Researcher: Which surface of the target does this antibody Fv cover?

Modeller: It covers a largely helical, acid-rich patch of an Fe-S protein from Chromobacterium, along with neighbouring loops and a stretch of strand. Every structure and effect here is predicted, and none rests on binding measurements.

Researcher: The target sequence is: MSAKRPDSPCIAVCSTAVGDDICRGCARSFDEISQWCFMDEEERELVWQQLPLRQRGLKIAAVFACLPQLHPRDDGEWMSVPCLPWLFRMDGDCLWWRRGEEAARQRDCAGWGPAQVAAFLREQAETDSN

The starting Fv is: VH: QVQLQESGPGLVKPSETLSLTCTVSGFSVSKGRWHWVRQAPGKGLEWLGVINGKGLTMYNTPFTSRLTISVDTSKNQFSLKLSSVTAADTAVYYCARQVLHYFSHWGQGTLVTVSS VL: EIVLTQSPDFQSVTPKEKVTITCRASQSIFYYLHWYQQKPDQSPKLLIKHADILESGIPSRFSGSGSGTDFTLTINSLEAEDAATYYCQQSYELRPTFGQGTKLEIK

Folding the sequences together gives this model.
């Protein structure tokens, strides 16, 4: 049973600081924040559905002390961080990652926190290059 | 399924008001974001403005004093009025629908010539 | 206002060769750059989304690359039907802008 959502995800601490694509508070991109009032219900719902996934990605990227970059694709929204060769995303408890446009790999990460996911991605990069 | 069709006079006299209508089929005008874009002969695309289904508008800065975009939900249409036209307003006018980031649907375009 | 500057304005090209068109933004727009093809007397047609994602139904000879301020549209092995004008468009700001266009003609 879901609670009724507010009209916008803004929590009064949103910031897209210089160089940031994504607000660290609400997880909306700069363009989504600026266009929110013009978006229809279907467009807003698509954004609302992405925010929890982006929040998880923000936490993973924070382990690397960096900002993620978003990579929209037909199969979903992927993220990258500068120090890894991966595009990655979380879908439920499943981690997906890939190099560029190669076939994605998957791993069940149920019960993993952001640091465990980050460590796994780093390990995979080291193994893959060897 | 979503289709857009521009209609209106193809010839407008200088100083008069250019008026165009875009008829939307296959989707409710009250639920979308609707744009006007024009293209002078031999020139590039120029964005004019947007209206959403609730009537909120935003216009390109040079046009704010002359441009009005409106929506008519009973006819499933949105419209453009550009006042005090000159020859510089001669162009093909397109209506278009935006979904998130890009213009996914375009009308066929209609040429409007401003001439005496 | 974000200005998009395309290069070249015009190019006469030979079939089967590789063609590269550039679009430069006056400020970073991350990946919010899209490419359209417009054939004579037709409406614009979306080719490339978000800098490098090919729209469904577009031939694989088209590709895009870039992020930030510098973007490229590439046509590998040009075909006669690719003679058209190409536009970039940014969606980073609420008010979209278009590049001035690049016209390709077949020699």
């Amino acid at each position: 049973m879901s609670a009724k959502r507010p009209d916008s995800p803004c929590i009064a601490v949103c910031s897209t600081a210089v160089g940031d694509d994504i607000c660290r508070g609400c997880a909306r991109s700069f363009d989504e924040i600026s266009q929110w009032c013009f978006m229809d219900e279907e467009e807003r719902e698509l954004v609302w559905q992405q925010l929890p996934l982006r929040q998880r990605g923000l936490k993973i990227a924070a382990v690397f002390a960096c900002l993620p970059q978003l990579h929209p694709r037909d199969d979903g929204e992927w993220m990258s961080v500068p120090c890894l060769p991966w595009l990655f995303r979380m879908d439920g408890d499943c981690l997906w990652w890939r190099r560029g446009e190669e076939a994605a790999r998957q791993r069940d990460c149920a019960g993993w926190g952001p640091a465990q996911v980050a460590a796994f991605l780093r390990e995979q990069a080291e193994t893959d290059s060897n | 399924q979503v289709q857009l069709q521009e209609s209106g006079p193809g010839l407008v006299k200088p100083s008069e008001t250019l008026s165009l209508t875009c008829t939307v089929s296959g989707f409710s005008v009250s639920k979308g974001r609707w744009h006007w874009v024009r293209q002078a002969p031999g020139k590039g695309l120029e964005w004019l403005g947007v209206i959403n289904g609730k009537g909120l508008t935003m216009y390109n800065t040079p046009f704010t004093s002359r441009l009005t975009i409106s929506v008519d939900t009973s006819k499933n249409q949105f419209s453009l009025k550009l006042s005090s036209v000159t020859a510089a307003d001669t162009a093909v006018y397109y209506c278009a629908r935006q979904v998130l980031h890009y213009f996914s649907h375009w009308g066929q375009g209609t040429l409007v010539t401003v001439s005496s | 206002e974000i200005v998009l500057t395309q290069s070249p304005d015009f190019q006469s090209v030979t079939p089967k060769e590789k063609v590269t068109i550039t679009c430069r933004a006056s400020q970073s727009i991350f990946y919010y750059l899209h490419w359209y093809q417009q054939k004579p007397d037709q409406s614009p047609k979306l080719l490339i989304k978000h800098a490098d994602i090919l729209e469904s139904g577009i031939p694989s000879r088209f590709s895009g690359s870039g992020s930030g301020t510098d973007f490229t549209l590439t046509i590998n092995s040009l075909e006669a039907e690719d003679a058209a004008t190409y536009y970039c468009q940014q969606s980073y700001e609420l008010r979209p802008t278009f590049g001035q266009g690049t016209k390709l003609e077949i020699k």

Numbering runs sequentially along each chain, with HC and LC marking the antibody's heavy and light chains. What does LC Y32L, in CDR-L1, do?

Modeller: Predicted affinity is far lower, so the starting design remains the baseline. LC Tyr32 hydrogen-bonds to target Asp21 and Asp31 and rests against the latter. The mutant cannot be placed reliably on the target, so its contacts are unknown. Leucine plausibly leaves the two carboxylates without a polar partner.

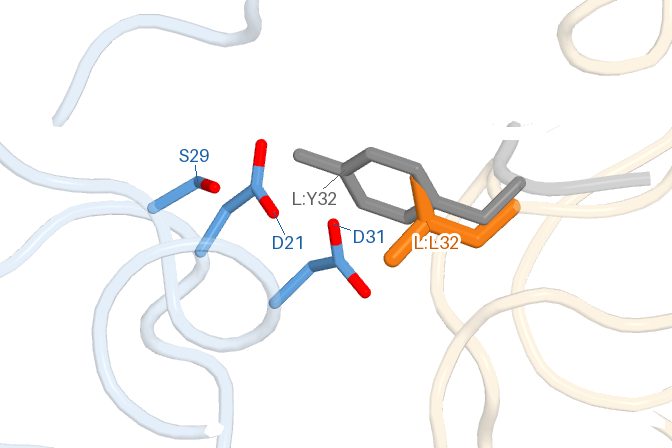
LC Y32L is shown with the old side chain gray, the new one orange, and target Asp21, Ser29 and Asp31 blue. Only one of the repeated predictions is pictured each time, with dashes for its possible hydrogen bonds; the text follows the consensus of the predictions, so the two can differ.

Researcher: And LC Y32R at the same position?

Modeller: It is superior by the score and becomes the baseline. LC Arg32 still lies against target Asp31, and salt bridges to Asp21 and Asp31 replace the tyrosine's hydrogen bonds. A positive group rich in hydrogen-bond donors seems well matched to this acidic pair.

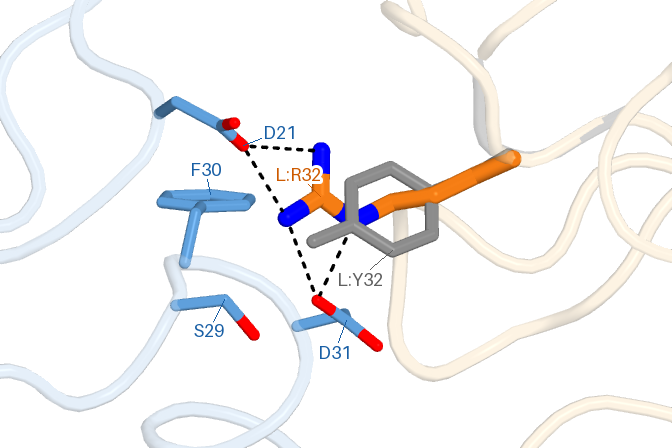
LC Y32R is shown with target Asp21, Ser29, Phe30 and Asp31.

Researcher: How does LC R32H compare?

Modeller: The two are about level by the score, and arginine stays. Histidine gives up both salt bridges but hydrogen-bonds to target Asp21 and sits against Asp31. This suggests that a full positive charge is dispensable here.

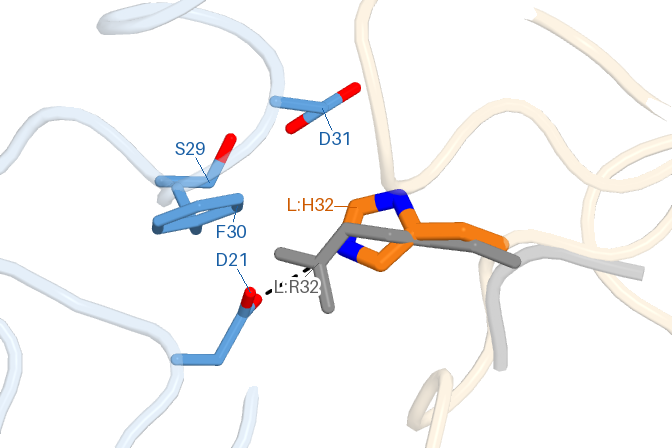
LC R32H appears beside target Asp21, Ser29, Phe30 and Asp31.

Researcher: What about HC R33K, in CDR-H1?

Modeller: Predicted affinity is lower, so the mutation is dropped. HC Arg33 hydrogen-bonds to target Gln35, lies against Phe38 and Met39, and forms a salt bridge with Glu43. Lysine retains only the Phe38 contact and the salt bridge, and HC Leu100 also stops packing against Glu43. Charge alone appears insufficient, probably because arginine's broad, flat guanidinium can serve several neighbours at once.

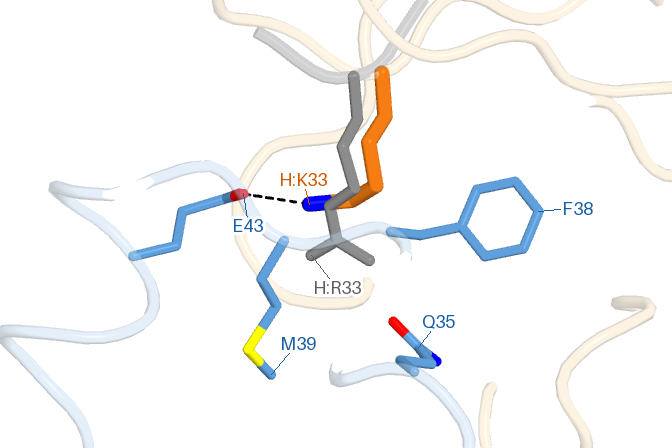
HC R33K is drawn with target Gln35, Phe38, Met39 and Glu43.

Researcher: What happens with HC L100N, in CDR-H3?

Modeller: Predicted affinity is essentially unchanged, and the baseline keeps leucine. HC Leu100 leans on target Glu43 and hydrogen-bonds to it through its own backbone, whereas asparagine only grazes Gln35. Elsewhere, the backbone of HC Gly32 gains a hydrogen bond to target Asp40, which may offset the loss.

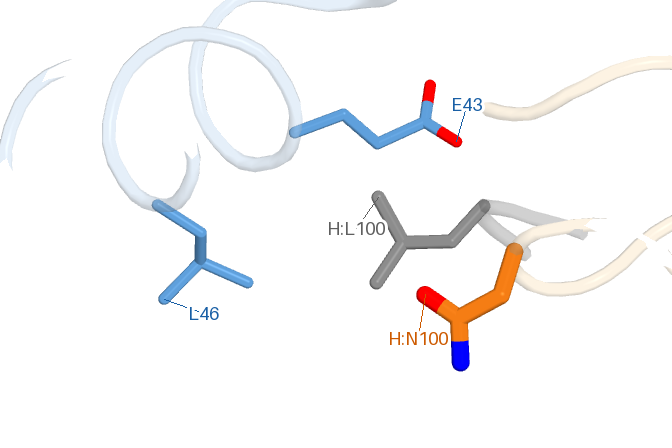
HC L100N is shown with target Glu43 and Leu46.

Researcher: How does LC F30Y, in CDR-L1, fare?

Modeller: It roughly ties with the baseline by the score and is not carried forward. LC Phe30 covers target Gly19, Asp20 and Asp21, while tyrosine contacts only Asp21. A salt bridge also appears between HC Arg97 and target Asp40. The added hydroxyl seems tolerated without offering an advantage.

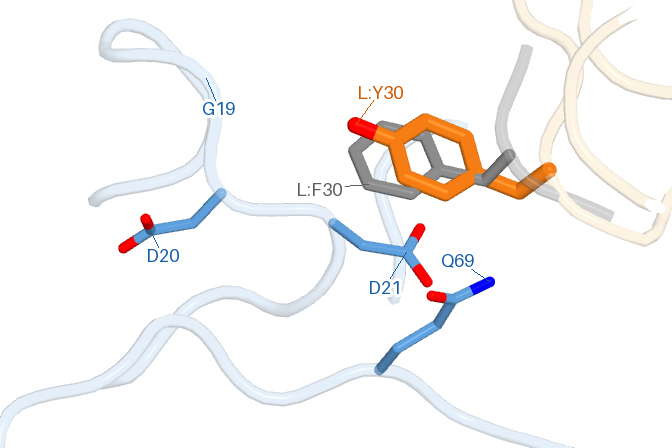
LC F30Y appears with target Gly19, Asp20, Asp21 and Gln69.

Researcher: And HC G32I, in CDR-H1?

Modeller: Predicted affinity stays about the same, so glycine remains. HC Gly32 merely brushes target Asp40. Isoleucine hydrogen-bonds to that residue through its backbone and settles against Glu42 and Glu43. HC Arg33 gains packing on target Glu43, and HC Lys54 meets Asp40 and hydrogen-bonds to the Met39 backbone. However, HC Leu56 leaves target Cys37, HC Met58 leaves Phe38, and HC Gln98 loses its hydrogen bond to Gln35. The gains and losses apparently cancel.

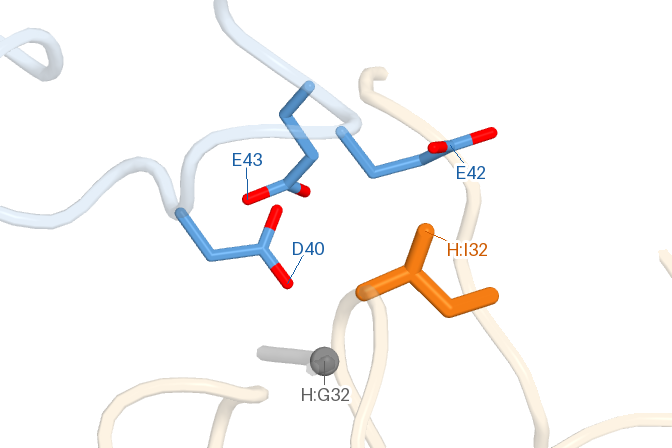
HC G32I is drawn with target Asp40, Glu42 and Glu43.

Researcher: What does HC N52E do in CDR-H2?

Modeller: This mutant is far inferior by the score and is set aside. HC Asn52 hydrogen-bonds to the backbone of target Cys37 and touches Phe38. Glutamate yields no trustworthy arrangement of the complex, so any explanation is inference. It is longer, cannot donate a side-chain hydrogen bond when charged, and brings negative charge to an already acidic surface.

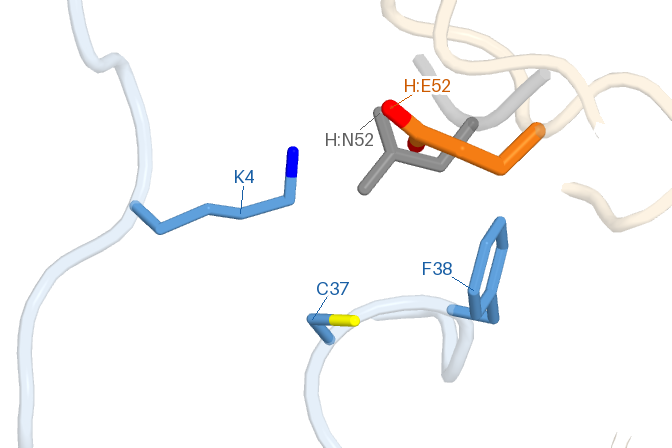
HC N52E is shown with target Lys4, Cys37 and Phe38.

Researcher: What about HC H101G, in CDR-H3?

Modeller: Predicted affinity is higher, and the mutation joins LC Y32R in the baseline. HC His101 hydrogen-bonds to target Asp31, while glycine scarcely reaches Glu43, so the local contacts do not explain the gain. Elsewhere, HC Arg97 forms a salt bridge with target Asp40, and the LC Glu93 backbone hydrogen-bonds to target Gln35 as HC Gln98 loses its bond there. Removing the side chain may let the loops settle differently.

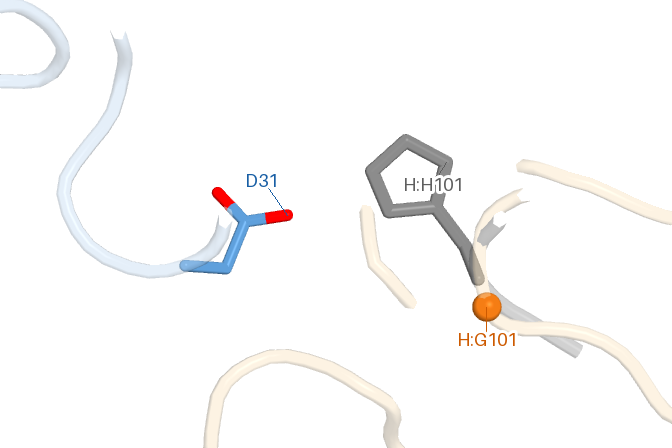
HC H101G appears beside target Asp31.

Researcher: How does LC Y31W, in CDR-L1, turn out?

Modeller: It is inferior by the score, so tyrosine stays. In the baseline, LC Tyr31 rests on target Leu70 and Pro72 in the strand. Tryptophan keeps both and adds Gln69 and His71. These wider contacts do not account for the result, though the bulkier ring may fit less comfortably.

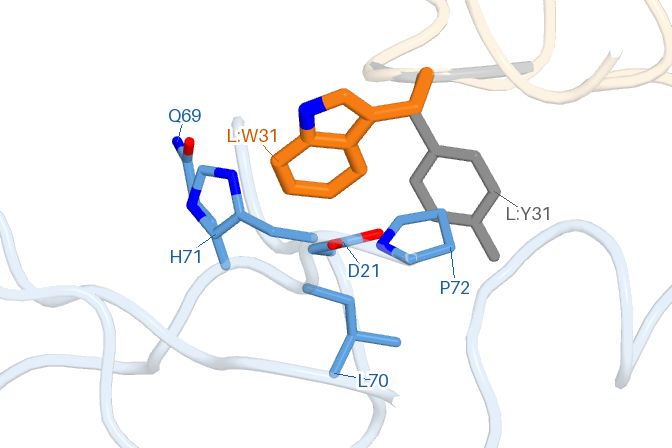
LC Y31W is drawn with target Gln69, Leu70, His71 and Pro72.

Researcher: And its neighbour, with LC F30L?

Modeller: Leucine gives lower predicted affinity and is not kept. LC Phe30 now spans target Asp20, Asp21 and Gln69, but leucine reaches only Asp21. LC Arg32 also trades its salt bridge with target Asp21 for one with target Glu32, and LC His50 comes away from Pro72. Tyrosine likewise contacts only Asp21 without a penalty, so the aromatic ring may matter more than the breadth of contact.

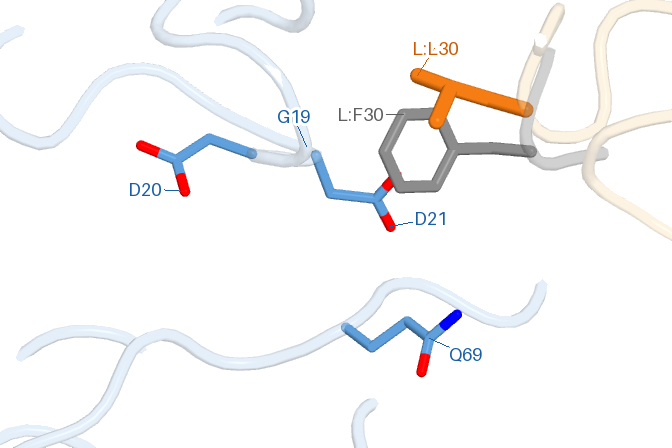
LC F30L is shown with target Gly19, Asp20, Asp21 and Gln69.

Researcher: What does LC R32N do on this baseline?

Modeller: It leaves predicted affinity about where it is, and arginine is retained. LC Arg32 has salt bridges to target Asp21 and Asp31 and a hydrogen bond to Ser29. Asparagine keeps only the packing against Asp31. The LC Tyr92 backbone gains a hydrogen bond to target Gln35, while LC Phe30 loses touch with Gln69. Taken with histidine and leucine, this suggests that polarity matters more than charge, although it does not explain why tyrosine trails arginine.

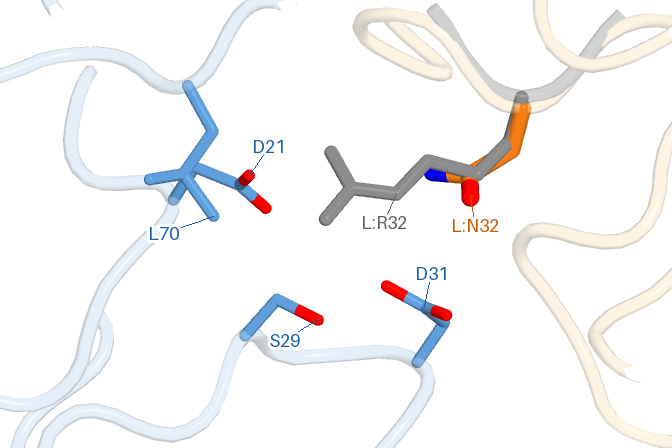
LC R32N appears with target Asp21, Ser29, Asp31 and Leu70.

Researcher: What about HC V99F, in CDR-H3?

Modeller: The mutant is superior by the score and becomes the baseline. HC Val99 hardly meets target Glu43, whereas phenylalanine lies against both Glu42 and Glu43. Glutamates have nonpolar methylene groups beneath their charged tips, and the larger ring probably covers surface that valine cannot reach.

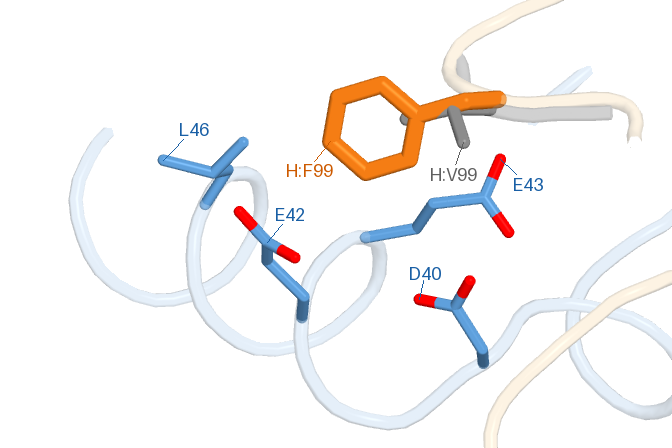
HC V99F is drawn with target Asp40, Glu42, Glu43 and Leu46.

Researcher: How does LC F30K fare?

Modeller: Its predicted affinity is lower, and phenylalanine stays. The ring's packing against target Asp20, Asp21 and Gln69 gives way to a hydrogen bond from lysine to the Gly19 backbone. No salt bridge forms despite the nearby aspartates, which again points to a preference for an aromatic side chain.

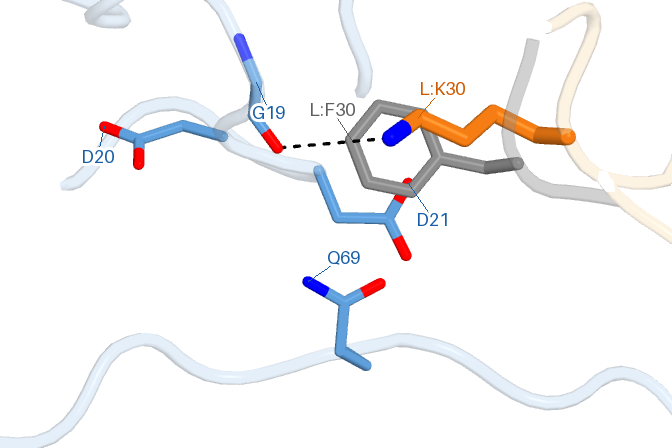
LC F30K is shown with target Gly19, Asp20, Asp21 and Gln69.

Researcher: Which design ranks highest overall?

Modeller: The one combining LC Y32R with HC V99F/H101G. Its predicted affinity is far higher than the starting design's, and its interface is modelled with confidence.

Its sequence is: VH: QVQLQESGPGLVKPSETLSLTCTVSGFSVSKGRWHWVRQAPGKGLEWLGVINGKGLTMYNTPFTSRLTISVDTSKNQFSLKLSSVTAADTAVYYCARQFLGYFSHWGQGTLVTVSS VL: EIVLTQSPDFQSVTPKEKVTITCRASQSIFYRLHWYQQKPDQSPKLLIKHADILESGIPSRFSGSGSGTDFTLTINSLEAEDAATYYCQQSYELRPTFGQGTKLEIK

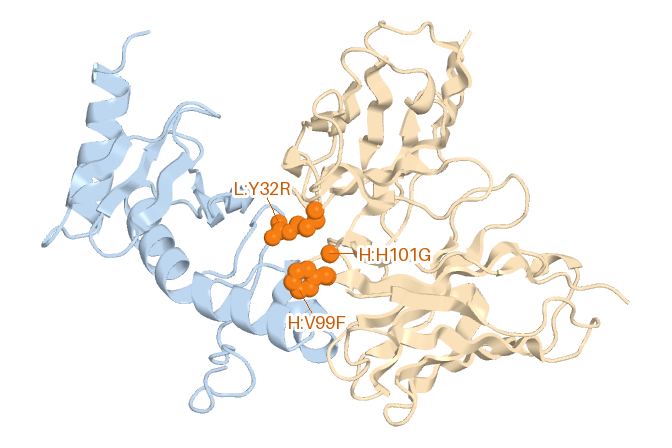
The whole final complex is shown with the target pale blue, the binder pale orange, and the side chains that differ from the start as orange spheres.

Researcher: What does this target want from a binder?

Modeller: Around target Gln35, Cys37, Phe38 and Glu43, the predictions favor arginine at HC 33 and asparagine at HC 52. HC Val50, HC Leu56, HC Met58 and LC Leu94 give Phe38 a hydrophobic surround, although no mutant tests them. In CDR-H3, phenylalanine is favored at HC 99, against target Glu42 and Glu43, and glycine at HC 101, while HC 100 accepts leucine or asparagine.

Facing target Asp21 and Asp31, the predictions favor a polar residue at LC 32, with histidine and asparagine comparable to arginine. They also favor an aromatic ring at LC 30 and tyrosine over tryptophan at LC 31. They weigh most heavily against leucine at LC 32 and glutamate at HC 52. They also disfavor leucine at LC 30 and, acidic as this surface is, lysine at either LC 30 or HC 33.